# Fitting a minibinder to a YCII-related domain

The target is a YCII-related domain-containing protein, and the sequence here may be just one domain of it.

Target sequence: MRRDTKRSIMSRFLVLYRSAVSAAEQMATADPESGAESMKAWMDWAARAGDAIVELGSPTQSVAGGEPGSFIGGYSIMQADDLAGVTAALAEHPHRGWGGTIEILEMLEIPGM

The starting design is a 77-residue minibinder: SYFTASEFAEAAVEVLAEQGYSPEQMFATFLRLAKLFIRSGYNLDLEVERVRDKLKKYLGEERYEEIKAELEEERAR

The predicted pose of the binder on its target:
Amino acid sequence: MRRDTKRSIMSRFLVLYRSAVSAAEQMATADPESGAESMKAWMDWAARAGDAIVELGSPTQSVAGGEPGSFIGGYSIMQADDLAGVTAALAEHPHRGWGGTIEILEMLEIPGM
Amino acid sequence: SYFTASEFAEAAVEVLAEQGYSPEQMFATFLRLAKLFIRSGYNLDLEVERVRDKLKKYLGEERYEEIKAELEEERAR
Repeated sequence: MRRDTKRSIMSRFLVLYRSAVSAAEQMATADPESGAESMKAWMDWAARAGDAIVELGSPTQSVAGGEPGSFIGGYSIMQADDLAGVTAALAEHPHRGWGGTIEILEMLEIPGM
Repeated sequence: SYFTASEFAEAAVEVLAEQGYSPEQMFATFLRLAKLFIRSGYNLDLEVERVRDKLKKYLGEERYEEIKAELEEERAR
């Protein structure tokens, strides 16, 4: 019989913001107003997503081992009951609006912890 | 397309004001957003200070001071 454990009812997800163009190249071609618009769009999303966001995360630059043409430009840590929940929380995310794609990884618990 | 924390406080106040948040909703939401940045390793002291007058205008001095106290507590966790 499995031990009944008091785990969180929410799963955690590593959310990867992927783009065909590296973060450095995007910054090199961005105009100043697009940076302010991006910040506002991200804050608007974060306000809507609410407690589904555990960490906003950080921008990232691929420097080794990455996949050409599909760079990871940033990440977030999110929580939801299941994939449907995190997918809904990522609805209309600004990264997709700018031509990017979002990869969602479920963060698994280490057995016995 | 990703962001940095340097413009967070100004952008957050602008978004919440444009969305028509009540003072109570703005207080709760701004605090939640700020705590997300702190959990990601940002300090935010300067960023919040830069919007002090706007926060006081929307929320009053007591709520502004509560935001500062809450963020200091969050940093200590």

The site centers on a target helix carrying M39, K40, M43 and D44, and on the loop from G50 to P59. All structures here are computed, and every verdict on binding comes from calculation rather than experiment. Each mutant is compared with the reference, the best design so far.

## Helix 2 and the target loop

Problem: Binder S40 hydrogen-bonds to the backbone of target G57. What does S40N do?

Solution: The calculation strongly disfavors it and finds no reliable pose. The longer amide may not fit where a small hydroxyl meets the backbone.

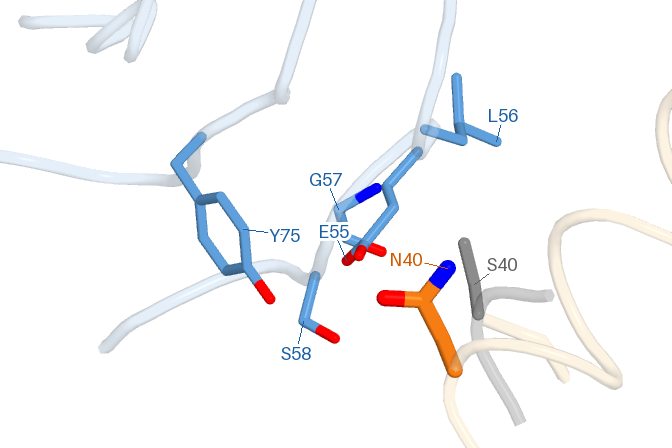
S40N beside target L56, G57 and S58, with the old side chain gray, the new one orange and target residues blue. Each close-up shows one of several predicted models, with close polar atoms joined by dashes; some don't hold up in repeat predictions, and the text doesn't count them.

Problem: Binder F37 rests against target M43 and L56. How does F37I fare?

Solution: It underperforms in silico. Isoleucine only grazes target L56, suggesting that it takes the ring's reach to span both hydrophobic side chains.

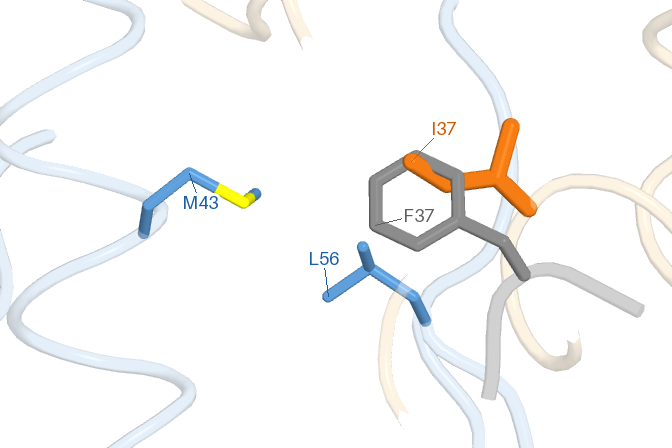
F37I with target M43 and L56.

Problem: Binder R32 lies against target G50. What happens with R32Y?

Solution: This mutant is heavily disfavored by the calculation. Its placement is uncertain, but a rigid, neutral ring is plausibly a poor substitute for a flexible, charged chain.

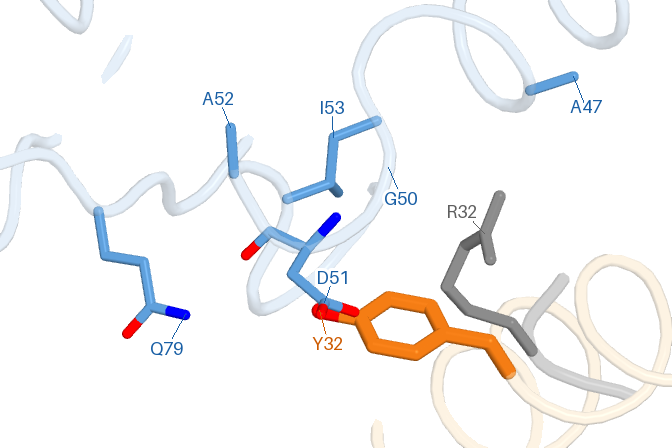
R32Y laid onto the earlier design's pose, near target A47, G50 and D51.

## Helix 1 and the N-terminal loop

Problem: Binder Q19, in helix 1, hydrogen-bonds to target D44. What comes of Q19R?

Solution: It outperforms in silico and becomes the reference. Arginine forms a salt bridge with target D44, which probably outweighs both the nearby positive charge of target R48 and the loss of binder S40's hydrogen bond.

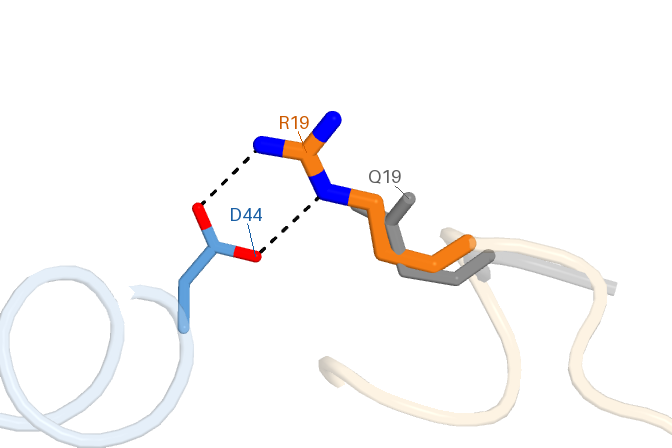
Q19R with target D44.

Problem: Binder Y2, in the N-terminal loop, touches the target in the starting model but has no steady contact in the current reference. What does Y2F change?

Solution: The calculation disfavors it. Phenylalanine nestles against target Y17, W42 and G57 to P59, while binder F37 loses target M43. With contacts also gained elsewhere, the cost of removing the hydroxyl has no clear explanation.

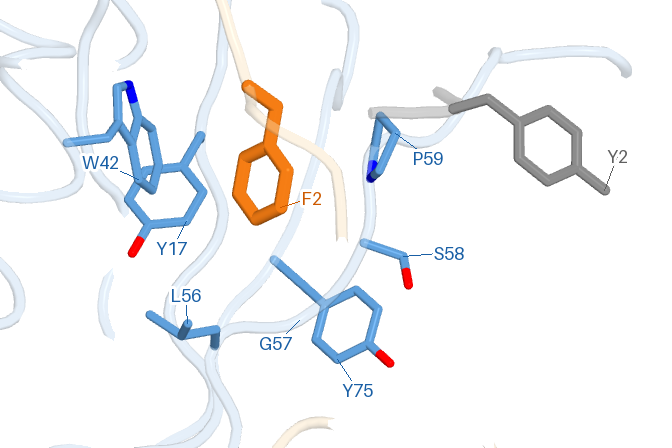
Y2F near target Y17, W42 and P59, with the old binder laid onto the new pose.

Problem: Binder V15, in helix 1, sits against target K40 and D44. How does V15A compare?

Solution: It underperforms by a wide margin in silico. Alanine reaches only target D44, and binder E14 loses its salt bridge to target K40. Valine may help hold that lysine in place.

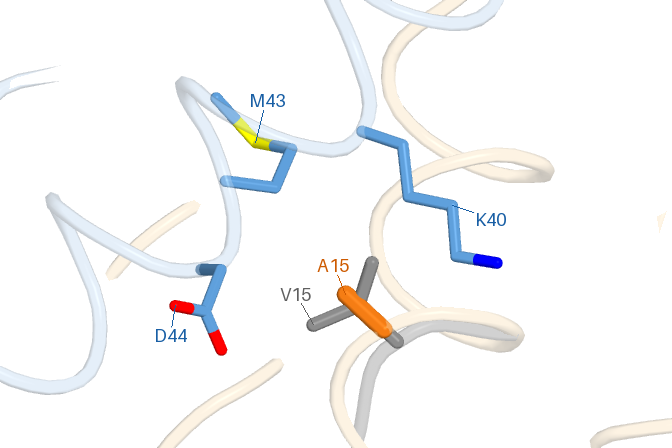
V15A with target K40, M43 and D44.

Problem: What if that same valine, against target K40 and D44, grows through V15F?

Solution: The calculation strongly disfavors the mutant, and no dependable pose emerges. Together with the alanine result, this suggests a space sized for something like valine.

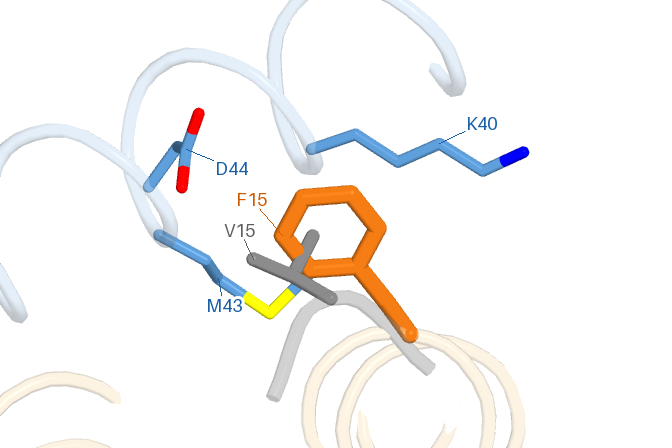
V15F with target K40, M43 and D44.

Problem: Binder F8, in helix 1, contacts target M43. What does F8L do?

Solution: It greatly underperforms in silico. Leucine meets target M39 instead, while binder F3 loses target M39 and binder A11 loses target K40. The shorter, branched side chain seems to miss its partner and unsettle its neighbors.

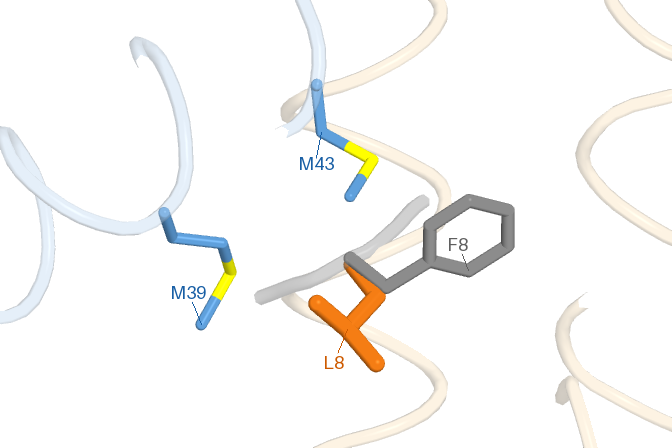
F8L with target M39 and M43.

## Both helices along the target helix

Problem: In the reference, binder R32 lies against target G50 and hydrogen-bonds to the backbone of target A46, A47 and G50. What follows from R32S?

Solution: It is strongly disfavored by the calculation. There is no trustworthy pose, though serine is presumably too short to reach those backbone oxygens.

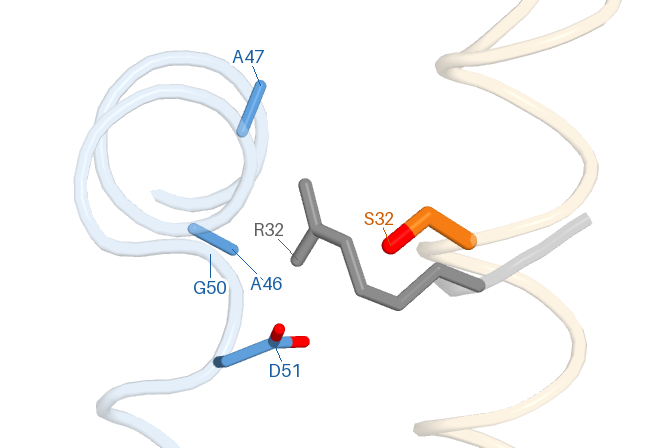
R32S with target A46, A47, G50 and D51.

Problem: Binder R19 pairs with target D44, close to target R48. How does R19E fare?

Solution: The mutant underperforms severely in silico and cannot be placed with confidence. Reversing the charge likely turns attraction to target D44 into repulsion.

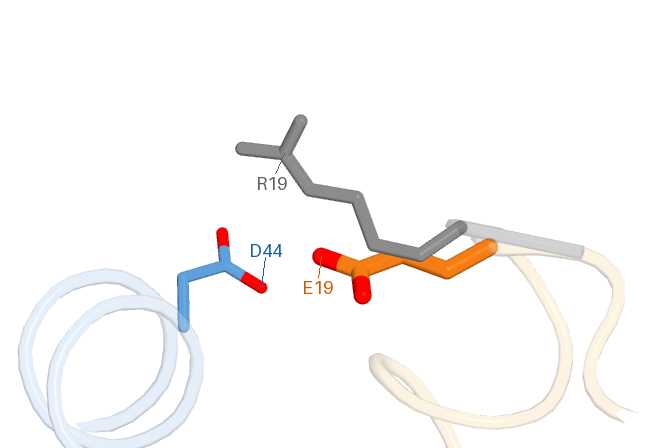
R19E with target D44.

Problem: Binder L33, in helix 2, leans on target A46. What is the effect of L33N?

Solution: The calculation heavily disfavors it and leaves the pose unresolved. A polar amide probably suits this nonpolar spot poorly, since burying it means giving up hydrogen bonds to water.

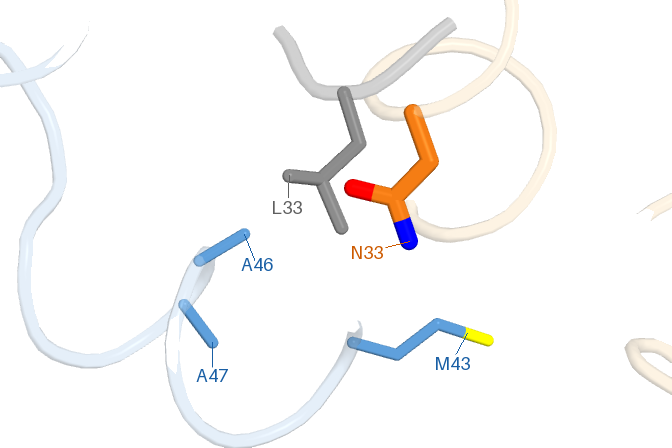
L33N with target M43, A46 and A47.

Problem: Binder A11, in helix 1, tucks against target M39 and K40. What does A11M bring?

Solution: In silico, it underperforms by a large margin. Methionine touches target A36 and M39 but loses K40, so the extra length may prevent the helices from fitting closely.

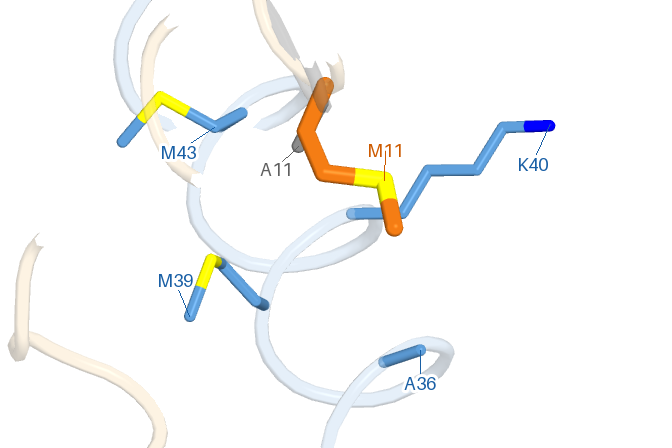
A11M with target A36, M39, K40 and M43.

Problem: Binder R32 bonds to the target backbone at A46, A47 and G50. What happens with R32K, which keeps the charge?

Solution: The calculation strongly disfavors it. Lysine trades those bonds for a salt bridge with target D51, and binder S40 regains its bond to target G57. With tyrosine and serine also disfavored, the likely requirement is arginine's forked, hydrogen-donating tip rather than charge alone.

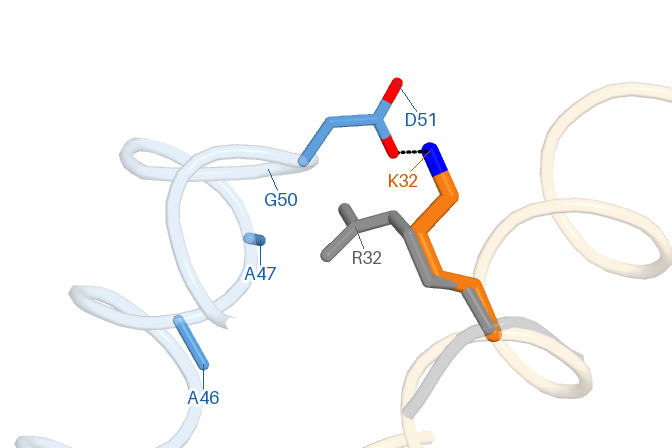
R32K with target A46, A47, G50 and D51.

## The methionine patch and its surroundings

Problem: Binder F3, in the N-terminal loop, touches target M39. How does F3W compare?

Solution: It performs about the same in silico, so the reference stays. Tryptophan covers target M39, W42 and L56, and binder S40 bonds to target G57 again, yet the added contacts bring no clear predicted gain.

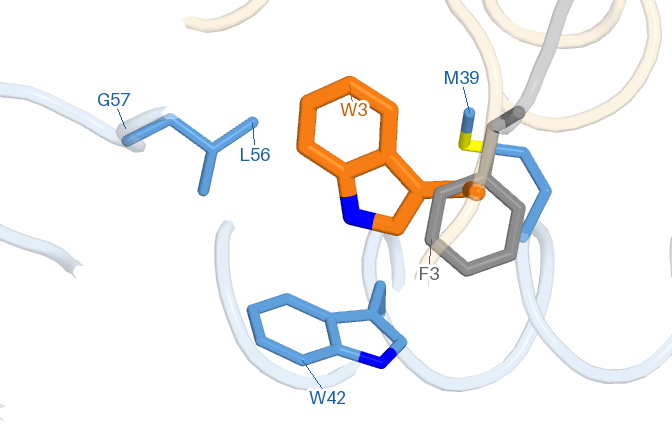
F3W near target M39, W42 and L56, with the old binder laid onto the new pose.

Problem: Binder L31, in helix 2, has no consistent contact with the target. What does L31Q do?

Solution: It is heavily disfavored by the calculation. Glutamine has no consistent partner either, so contacts do not explain the result. Leucine may support the binder's own fold.

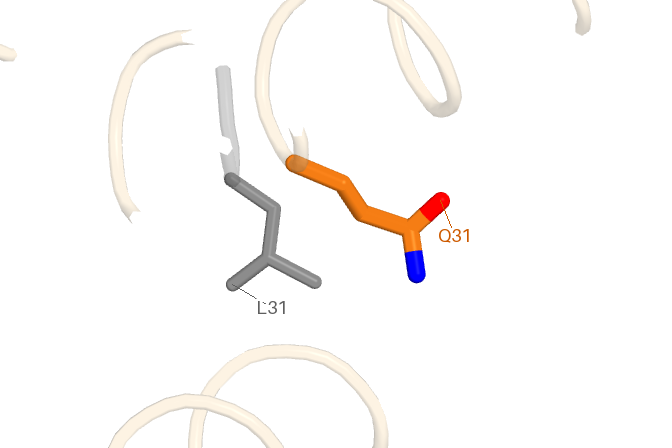
L31Q, with no target residue close enough to draw.

Problem: Binder A12, in helix 1, just brushes target M43. What comes of A12W?

Solution: The mutant underperforms in silico. Tryptophan presses on target M43, and binder Y21 and R32 gain contacts. However, binder A11 loses target M39 and K40, and binder E18 loses its salt bridge to that lysine. The bulky ring may shift helix 1.

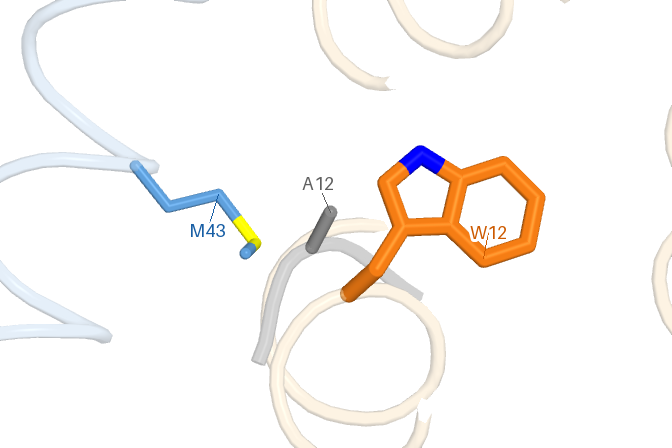
A12W with target M43.

Problem: Binder S1, at the tip of the N-terminal loop, rests on target M27. How does S1Q fare?

Solution: It is favored by the calculation and joins Q19R in the reference. Glutamine only skims target Q26, S38, W42, H95 and W98. Its longer polar reach may help, but such light contacts leave the reason uncertain.

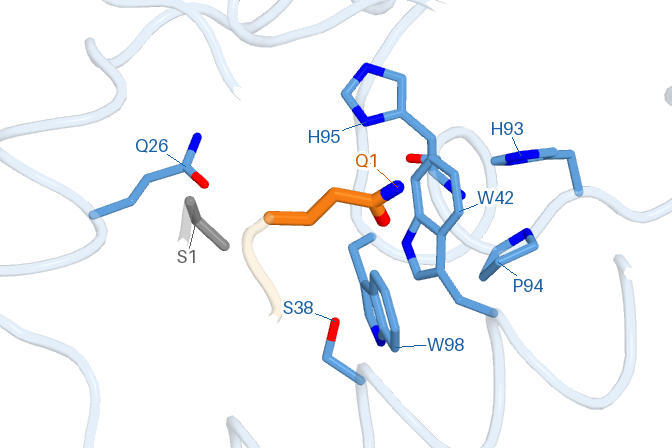
S1Q near target Q26, S38, W42, H95 and W98, with the old binder laid onto the new pose.

Problem: Binder F8 still sits against target M43. What happens with F8M?

Solution: It outperforms the reference in silico and is kept. Methionine holds on to target M43, binder L33 gains target A47, and binder L36 gains target E55 and L56, although binder F3 loses target W42 and L56. A flexible, unbranched chain may preserve the contact that leucine misses while letting helix 2 settle closer.

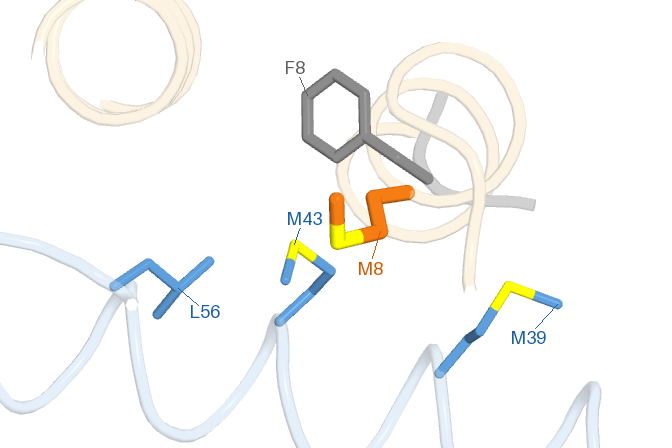
F8M with target M39, M43 and L56.

## The whole interface

The best design carries S1Q, F8M and Q19R. It far outperforms the starting design in silico, and its interface is predicted with confidence.

Final sequence: QYFTASEMAEAAVEVLAERGYSPEQMFATFLRLAKLFIRSGYNLDLEVERVRDKLKKYLGEERYEEIKAELEEERAR

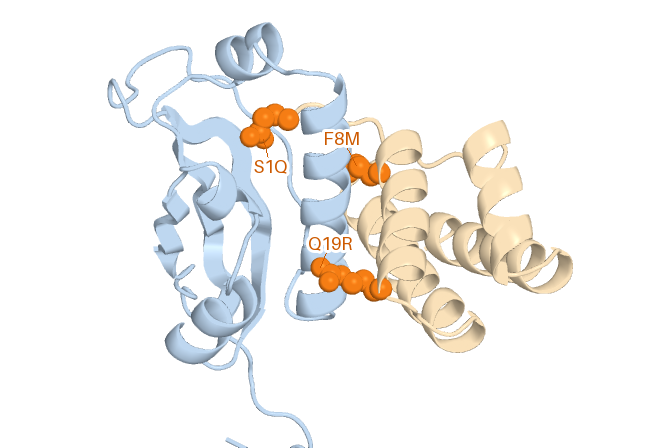
The final complex, with the target pale blue, the binder pale orange and the side chains that differ from the start as orange spheres.

Along the target helix, the predictions favor a closely fitted nonpolar face. On the binder, that means methionine at position 8, small alanines at 11 and 12, valine at 15, leucine at 33 and phenylalanine at 37. Complementary charges border this face in the model: binder E14 and E18 pair with target K40, and binder R19 with target D44.

Along the target loop, they favor hydrogen bonds to the backbone, from arginine at binder position 32 and serine at 40. At the binder's N-terminus, glutamine is preferred to serine at 1 and tyrosine to phenylalanine at 2, while position 3 accepts phenylalanine or tryptophan.

The binder changes that the predictions argue against are extra bulk at 11, 12, 15 or 40, alanine at 15, leucine at 8, isoleucine at 37, a negative charge at 19, polar amides at 31 or 33, and replacing R32, even with lysine.